# Mutating a minibinder against a Lachnospiraceae activator domain

The target is a bacterial transcriptional activator domain-containing protein from Lachnospiraceae, possibly just one domain of it. Its site consists of helices and an adjoining loop.

Target sequence: MALNAPSTETKAELLKKAVDLYNGDLLRSASSEHWIIRQSVHYQHRYIGAVTELLKTLHQDQDYHCVHRYAAKALAIVPHSADIYYWLIHAIHKQGHTEIARSELRTAKHRLLDEDYAMLENRLSVEANMT

Starting minibinder, 87 residues: MPRRRYRVLRRKLRSSSGDIVELVLVDEDGVARLTLKVNGKELLAQVGDGDEMADAFDVILDLIEAKDENLEVLEVEEVEEEVEEEN

The predicted pose of the binder on its target:
């Protein structure tokens, strides 16, 4: 019985706080420079990777409300990320909000390149068939 | 003979605007405390499972690096020891 340490909520709680700090006042005086840097492919990749770990952790906890909330926040920063759209739409669907999920899928179709949208739609379709 | 783990992960960084960032994890026997300080002010502090906090350490470091691409590394510390418990 090696797993007696308290672990629920702790990782997810910490990562939520960290992402909130990133969106707010994590580092001072660099906001305009950070805006320029956040437009670079390198910075978007790091941010998407970190947020994806939060989303996975929340998903494992079945906290679909928070998956939805943090995916929506992430899309304000990386609005063309098919990966984040997957988490958003998946969570909305898990909340039972099928019409809202369909509306977000339509939004993704207008924002994403055709190839990225096709992959998103396929990924969502595979998940629906396996449930 | 029970064995106890002691682990420290530490990064001290300077941002392009001169902020001093210190991210520290101390894990004692599978229970870890993670802290993030910026210019001496503690912005995050949490106790939790050692493995989960180590995962979080890596994610938080990625977020810091995503905020400032030109971070200067001032200190890196990674220590891991096993300590025998006295009966």
């Amino acid at each position: 019985m090696a797993l007696n340490a308290p672990s629920t909520e702790t990782k997810a709680e910490l990562l939520k706080k960290a992402v909130d700090l990133y969106n707010g006042d994590l580092l001072r005086s660099a906001s305009s420079e950070h805006w320029i840097i956040r437009q670079s492919v390198h910075y978007q990749h790091r941010y998407i990777g970190a947020v994806t770990e939060l989303l996975k952790t929340l998903h494992q906890d079945q906290d679909y409300h928070c998956v939805h909330r943090y995916a929506a926040k992430a899309l304000a920063i990386v609005p063309h990320s098919a990966d984040i759209y997957y988490w958003l739409i998946h969570a909305i669907h898990k909340q039972g909000h099928t019409e809202i999920a369909r509306s977000e899928l339509r939004t993704a179709k207008h924002r994403l390149l055709d190839e990225d949208y096709a992959m998103l739609e396929n990924r969502l379709s595979v998940e629906a068939n396996m449930t | 003979m029970p064995r106890r783990r002691y682990r420290v992960l530490r990064r001290k960084l300077r941002s392009s605007s001169g902020d001093i960032v210190e991210l520290v994890l101390v894990d004692e026997d599978g229970v870890a405390r993670l802290t993030l300080k910026v210019n001496g002010k503690e912005l995050l502090a949490q106790v939790g499972d050692g493995d989960e906090m180590a995962d979080a350490f890596d994610v938080i470091l990625d977020l810091i690096e995503a905020k400032d691409e030109n971070l200067e590394v001032l200190e890196v510390e990674e220590v891991e020891e096993e300590v025998e418990e006295e009966n």

All structures and outcomes here are computed rather than measured. Each design mutates the parent, meaning the best binder so far, and is compared with it.

## 1. A45K

Is the A45K design predicted to bind more tightly or more loosely than the parent? Neither; it binds about as well. On the binder's fourth strand, neither alanine nor lysine keeps steady contact with the target, so the added charge has no evident partner. The parent stays.

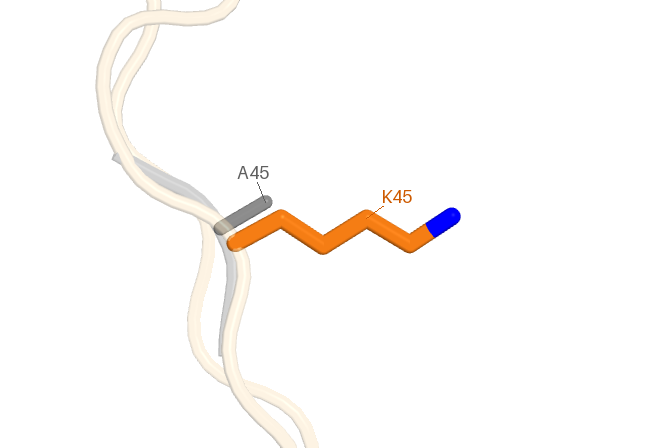
A45K with no target residue close enough to draw; close-ups show old side chains in gray, new ones in orange and target residues in blue. These views use one predicted model apiece and draw its polar contacts as dashes; some don't hold up in repeat predictions, and the text doesn't count them.

## 2. L43A+L63M

Is the binder expected to attach better after L43A+L63M? No, far less well, and no reliable complex emerges. The parent's helical L63 nestles against target A18, V19, Y22 and A50, while its strand residue L43 only grazes the target. Methionine may fit that hydrophobic patch poorly, or alanine may loosen the binder's core. Both are dropped.

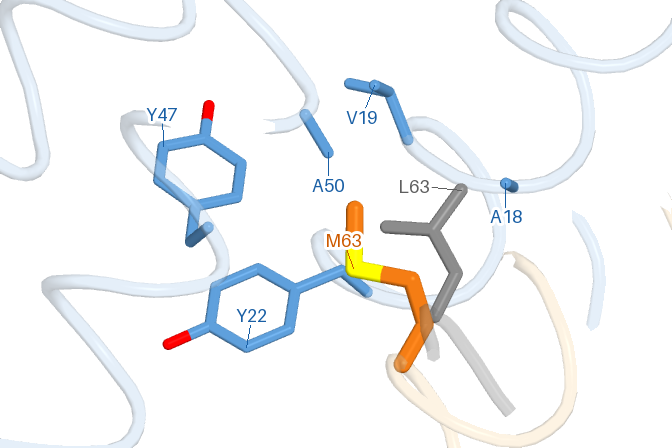
L63M with target A18, V19, Y22, Y47 and A50.

## 3. Q46G

Is predicted complex formation favored or disfavored by Q46G? Neither, so the parent stays. On the fourth strand, glutamine hydrogen-bonds to the backbone of target T10 and rests against target L14. Glycine gives up both and merely brushes target E9, suggesting that this side chain is dispensable.

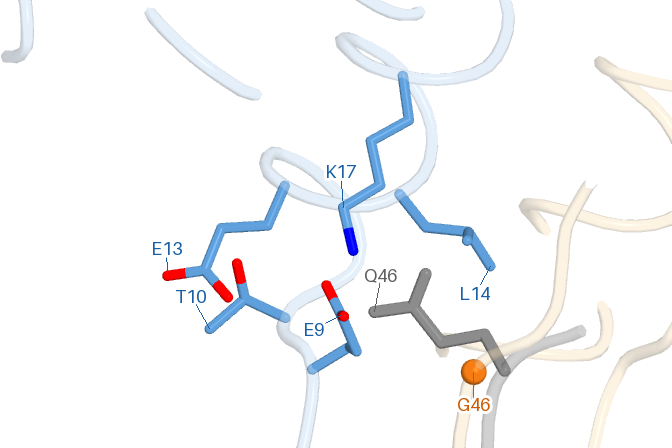
Q46G with target E9, T10, E13, L14 and K17.

## 4. V21L

Does V21L tighten or loosen predicted binding? It loosens it and is discarded. The longer side chain on the second strand presses against target L27, which valine hardly reaches. However, binder D19 loses its salt bridge and backbone hydrogen bond to target R28. The extra bulk may disturb the fit against this loop, despite new contacts elsewhere.

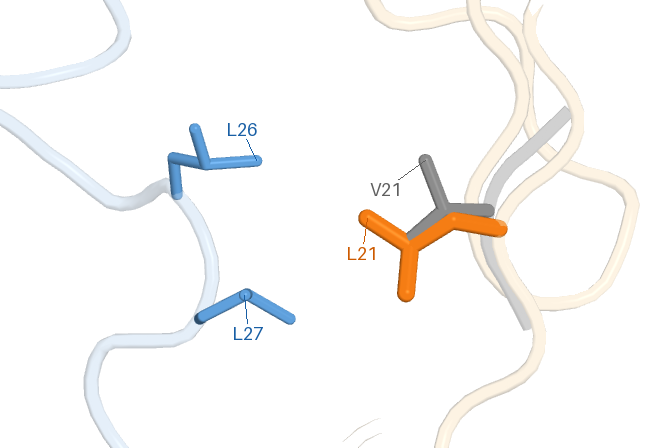
V21L with target L26 and L27.

## 5. A66L

Does the modelled binder attach better after A66L? Yes, and this becomes the parent. Alanine on the binder's helix touches only target Y22, whereas leucine also reaches target Y43, R46 and Y47. It probably fills a hollow lined by aromatic rings and the arginine's hydrocarbon stem, outweighing the packing lost by binder E65 and E69.

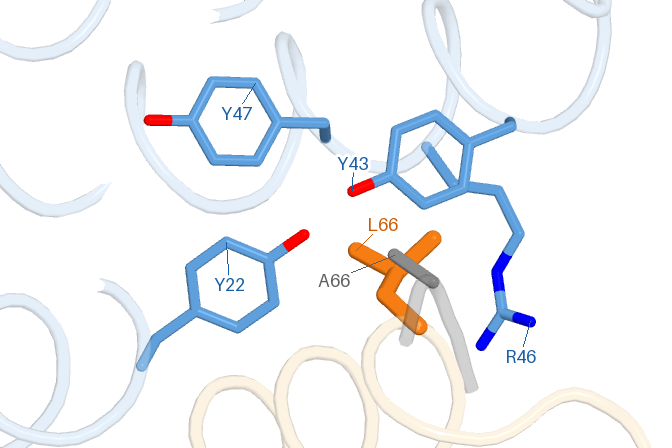
A66L with target Y22, Y43, R46 and Y47.

## 6. V38F+D68N

Does the prediction favor complex formation after V38F+D68N? It strongly disfavors it, leaving no dependable arrangement. In the parent, strand residue V38 lies against target L27, which loop residue D68 just skims. A phenyl ring could crowd that leucine, though the lost charge could also matter. Neither mutation is kept.

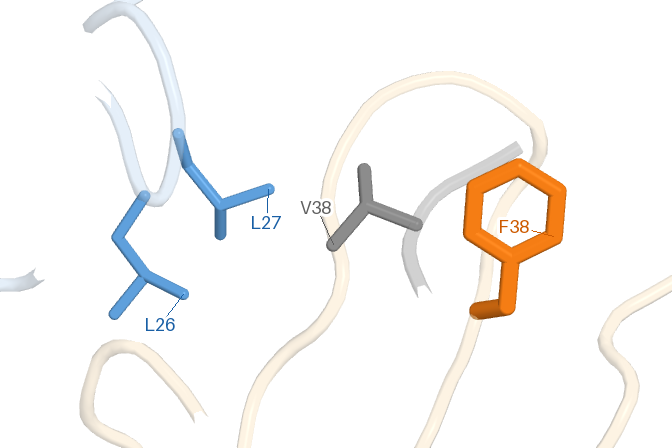
V38F laid onto the earlier design's pose, with target L26 and L27.

## 7. K67H

Is K67H predicted to bind more tightly or more loosely? More loosely, so lysine stays. Histidine preserves this helix position's packing with target Y22 and L27, adds target L26 and removes a like-charge encounter with target R38. Yet it loses the hydrogen bond to the backbone of target Y22, which suggests that lysine's long reach matters more.

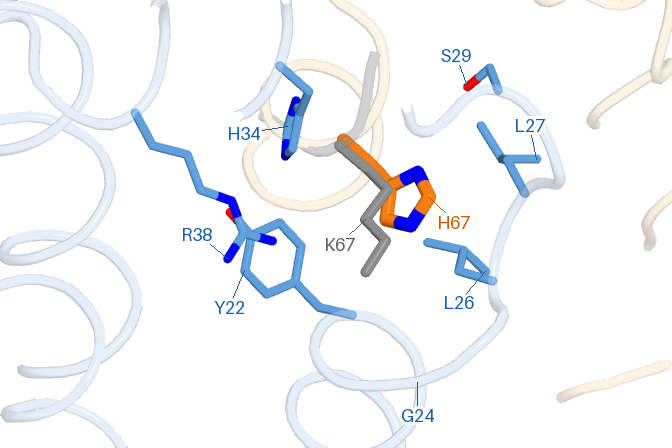
K67H with target Y22, G24, L26, L27 and R38.

## 8. L66Y+D68E

Is attachment expected to improve with L66Y+D68E? No, it is far worse, with no credible docking, and the pair is dropped. Tyrosine may be too large for leucine's place among the target's tyrosines. Binder D68 has little contact to lose, but its mutation cannot be cleared of blame.

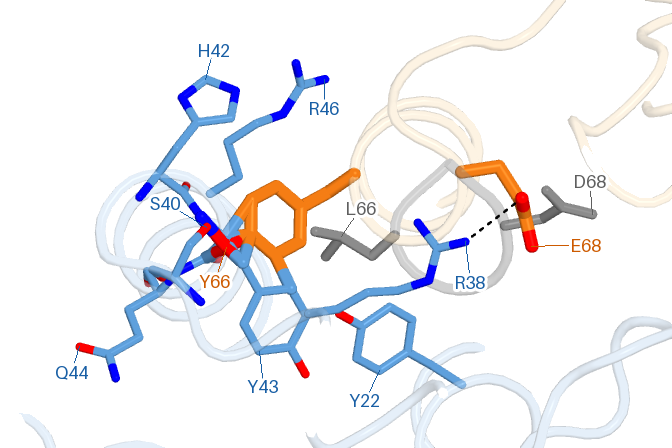
L66Y+D68E with target Y22, R38, Y43 and R46.

## 9. L66F

Is the computed complex favored or disfavored by L66F? Strongly disfavored, with no trustworthy placement of the binder. This mutation stands alone, so hydrophobicity is evidently not enough here. A rigid ring probably cannot fit between target Y22, Y43, R46 and Y47 as leucine does. Leucine stays.

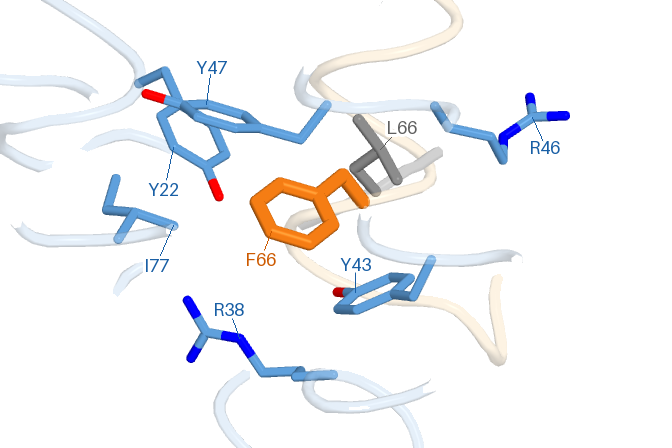
L66F with target Y22, Y43, R46 and Y47.

## 10. S17A+A45K

Does S17A+A45K give tighter or looser predicted binding? Tighter, and both mutations enter the parent. Serine in the binder's loop scarcely meets target R28; alanine rests against it and hydrogen-bonds to it through its own backbone. Binder D19 also gains packing there. K45 still has no steady contact and was neutral alone in an earlier parent, making S17A the likelier contributor.

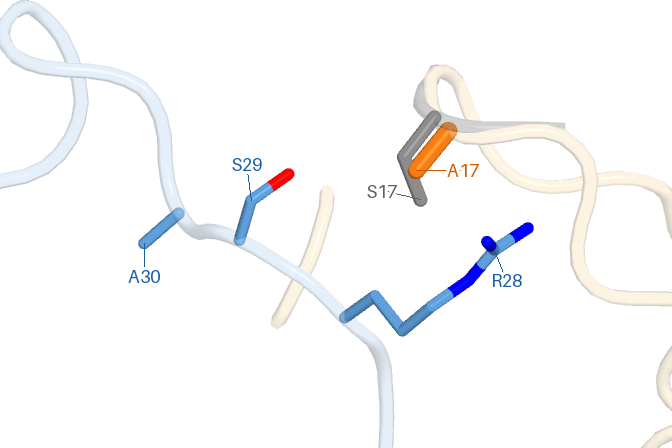
S17A with target R28, S29 and A30.

## 11. A17D+D19E

Is the binder predicted to attach better after A17D+D19E? No, about as before, so the parent stays. Binder D17 trades target R28 for S29. Binder E19 keeps the hydrogen bond to the backbone of target R28 but loses the salt bridge. That bridge therefore seems expendable, and its loss may not explain the V21L result.

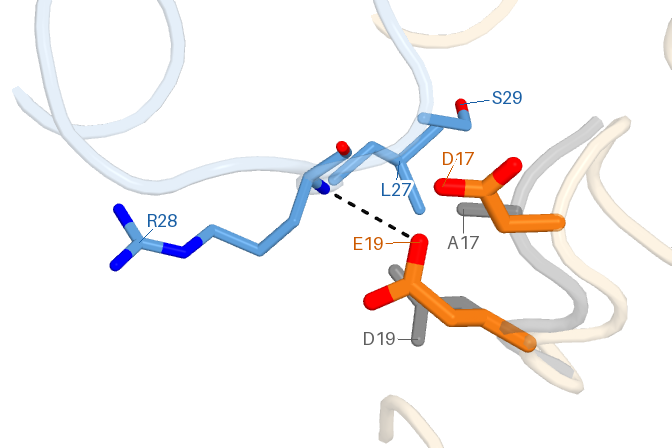
A17D+D19E with target L27, R28 and S29.

## 12. Q46L+L66M

Is complex formation expected to benefit from Q46L+L66M? No, it is heavily disfavored, and no convincing complex appears. Binder Q46, which touches target L14, has already tolerated glycine. Suspicion thus leans toward replacing the branched L66 with flexible methionine, though this pair cannot prove it. Both are discarded.

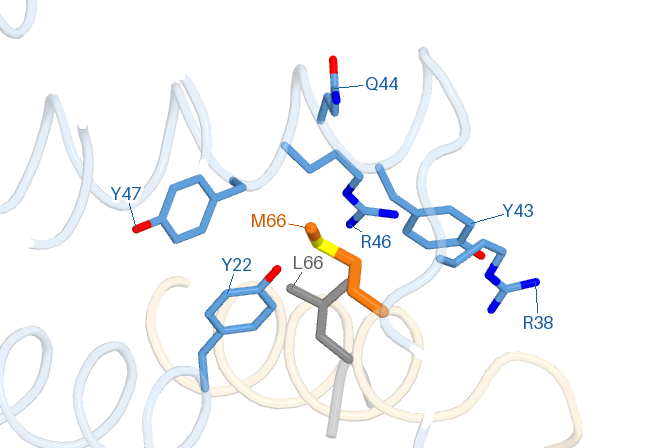
L66M with target Y22, Y43, R46 and Y47.

## 13. A17S+E69D

Is A17S+E69D modelled to bind more tightly or more loosely? Neither, and the parent stays. The restored serine keeps alanine's contacts with target R28, so these do not require alanine, clouding the explanation of design 10. In the loop after the binder's helix, aspartate still touches target I37 while avoiding glutamate's like-charge approach to target E33.

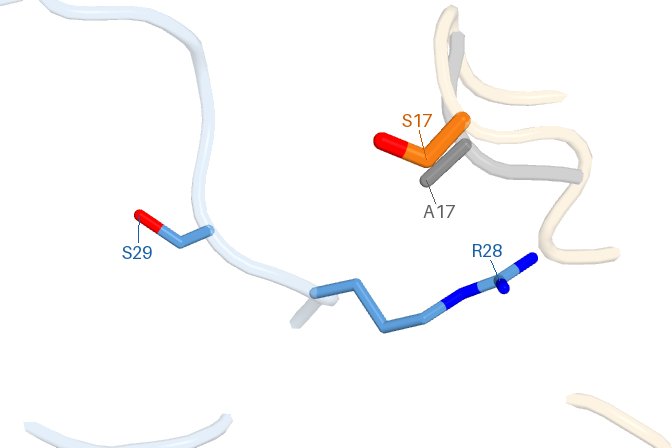
A17S with target R28 and S29.

## 14. L63M+L66V

Does predicted attachment improve after L63M+L66V? No, it is much poorer, with no reliable binding position. Both of the parent's leucines lie against target Y22, about a helical turn apart. Methionine changes the shape of one, while valine shortens the other and suits helices less. Either could be responsible, and neither is kept.

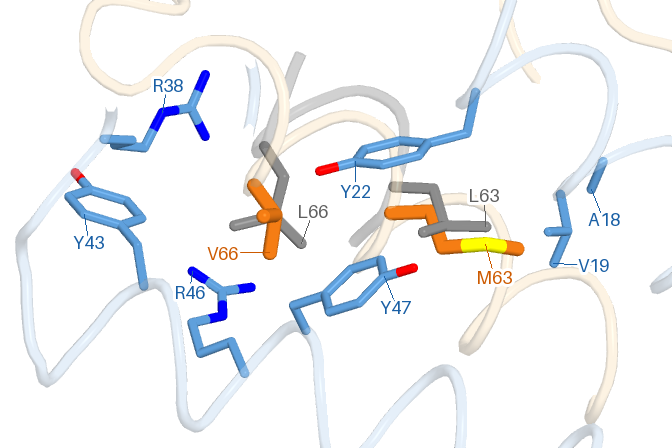
L63M+L66V with target A18, V19, Y22, Y43, R46 and Y47.

## 15. S15L+K67Y

Is the predicted complex favored or disfavored by S15L+K67Y? Greatly disfavored, with no dependable fit, so both are dropped. The parent's K67 hydrogen-bonds to the backbone of target Y22 and G24, which tyrosine is unlikely to reproduce. Leucine on the first strand may also crowd target L27, which serine only grazes.

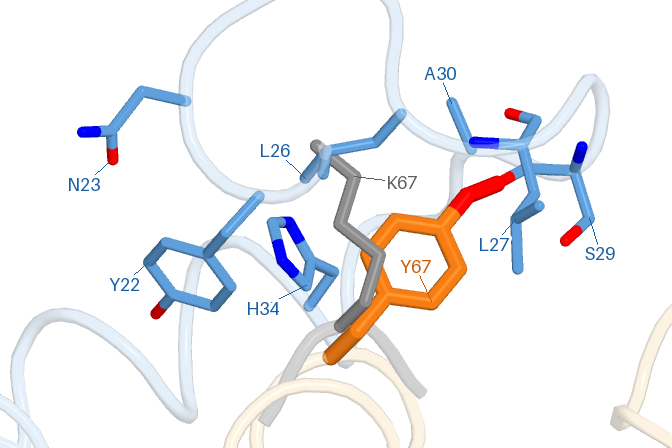
K67Y with target Y22, N23, L26 and L27.

## 16. L66Q

Is L66Q expected to bind more tightly or more loosely? Far more loosely, with no credible complex. Glutamine is near leucine in size but brings a polar amide into the target's tyrosine-lined hollow, probably without partners to replace its water. Leucine stays.

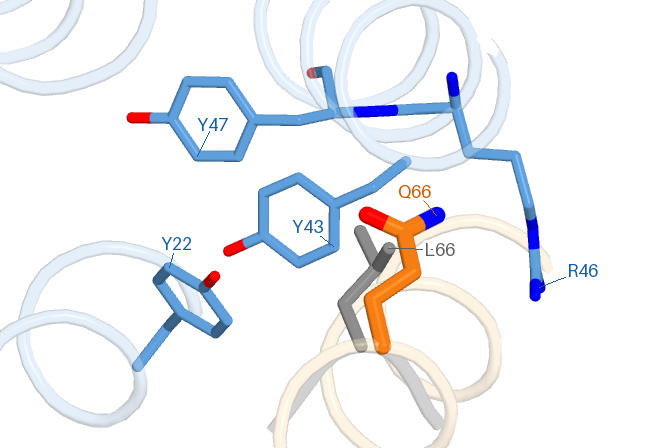
L66Q laid onto the earlier design's pose, with target Y22, Y43, R46 and Y47.

## 17. Q46E

Does the modelled binder attach better after Q46E? No, about as before, so glutamine stays. Glutamate keeps the contact with target L14 and adds target T10, but forms no salt bridge with nearby target K17. As with glycine, the position appears tolerant.

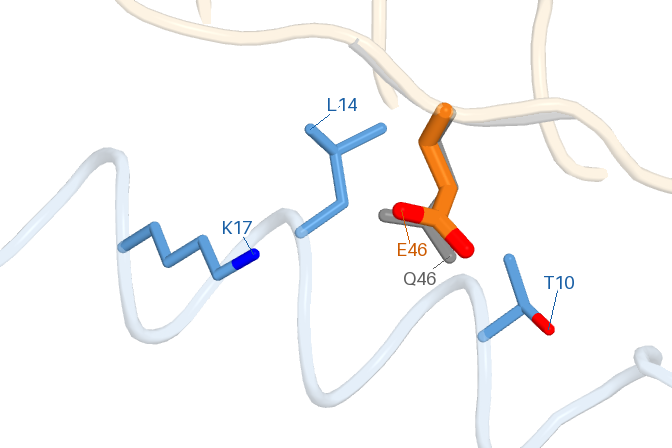
Q46E with target T10, L14 and K17.

## 18. S15I+L66M

Is complex formation predicted to gain from S15I+L66M? No, it is sharply disfavored, and the binder finds no reliable seat. L66M has now fared badly with different partners, which suggests a poor fit among the target's tyrosines. Isoleucine crowding target L27 remains another possibility. The parent stays.

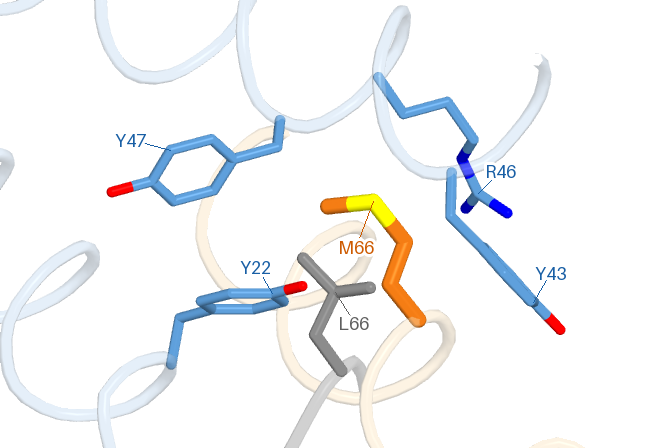
L66M with target Y22, Y43, R46 and Y47.

## 19. D29N+E52D

Does D29N+E52D tighten or loosen predicted binding? It tightens it, and both mutations are kept. Binder loop position 29 has no steady target contact before or after, and helix position 52 leans on target K11 as either acid. The contacts do not explain the gain or single out either mutation.

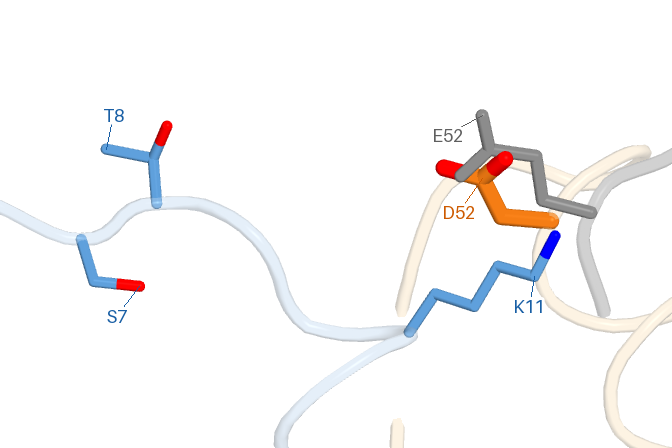
E52D with target S7, T8 and K11.

## What this target wants

The best design carries S17A+D29N+A45K+E52D+A66L. It is predicted to bind far better than the start, with a confidently modelled interface.

Its sequence: MPRRRYRVLRRKLRSSAGDIVELVLVDENGVARLTLKVNGKELLKQVGDGDDMADAFDVILDLIELKDENLEVLEVEEVEEEVEEEN

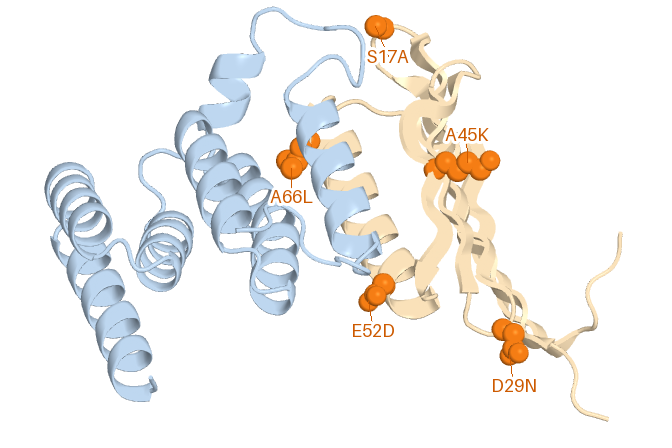
The whole final complex, with the target pale blue, the binder pale orange and side chains that differ from the start as orange spheres.

The predictions favor a hydrophobic helix face. Binder M53, A56, V59, I60 and L63, helped by strand residues L34 and L44, cover the patch around target L14, L15, A18 and A50, though most were never varied. The clearest preference is for leucine at binder position 66, among target Y22, Y43, R46 and Y47. It beats alanine, while phenylalanine and glutamine are each very costly.

Around this core, the models favor lysine at binder position 67, reaching the backbone of target Y22 and G24. The untested acids D55, D62 and E65 on the binder pair with target K11 and R46. Alanine or serine at binder position 17 can meet target R28, while positions 45 and 46 show little preference on their own.

The predictions argue against extra bulk near target L27, most directly at binder position 21 and tentatively at 15 and 38. They also counsel caution with methionine at binder positions 63 and 66, although it was only tried alongside other mutations.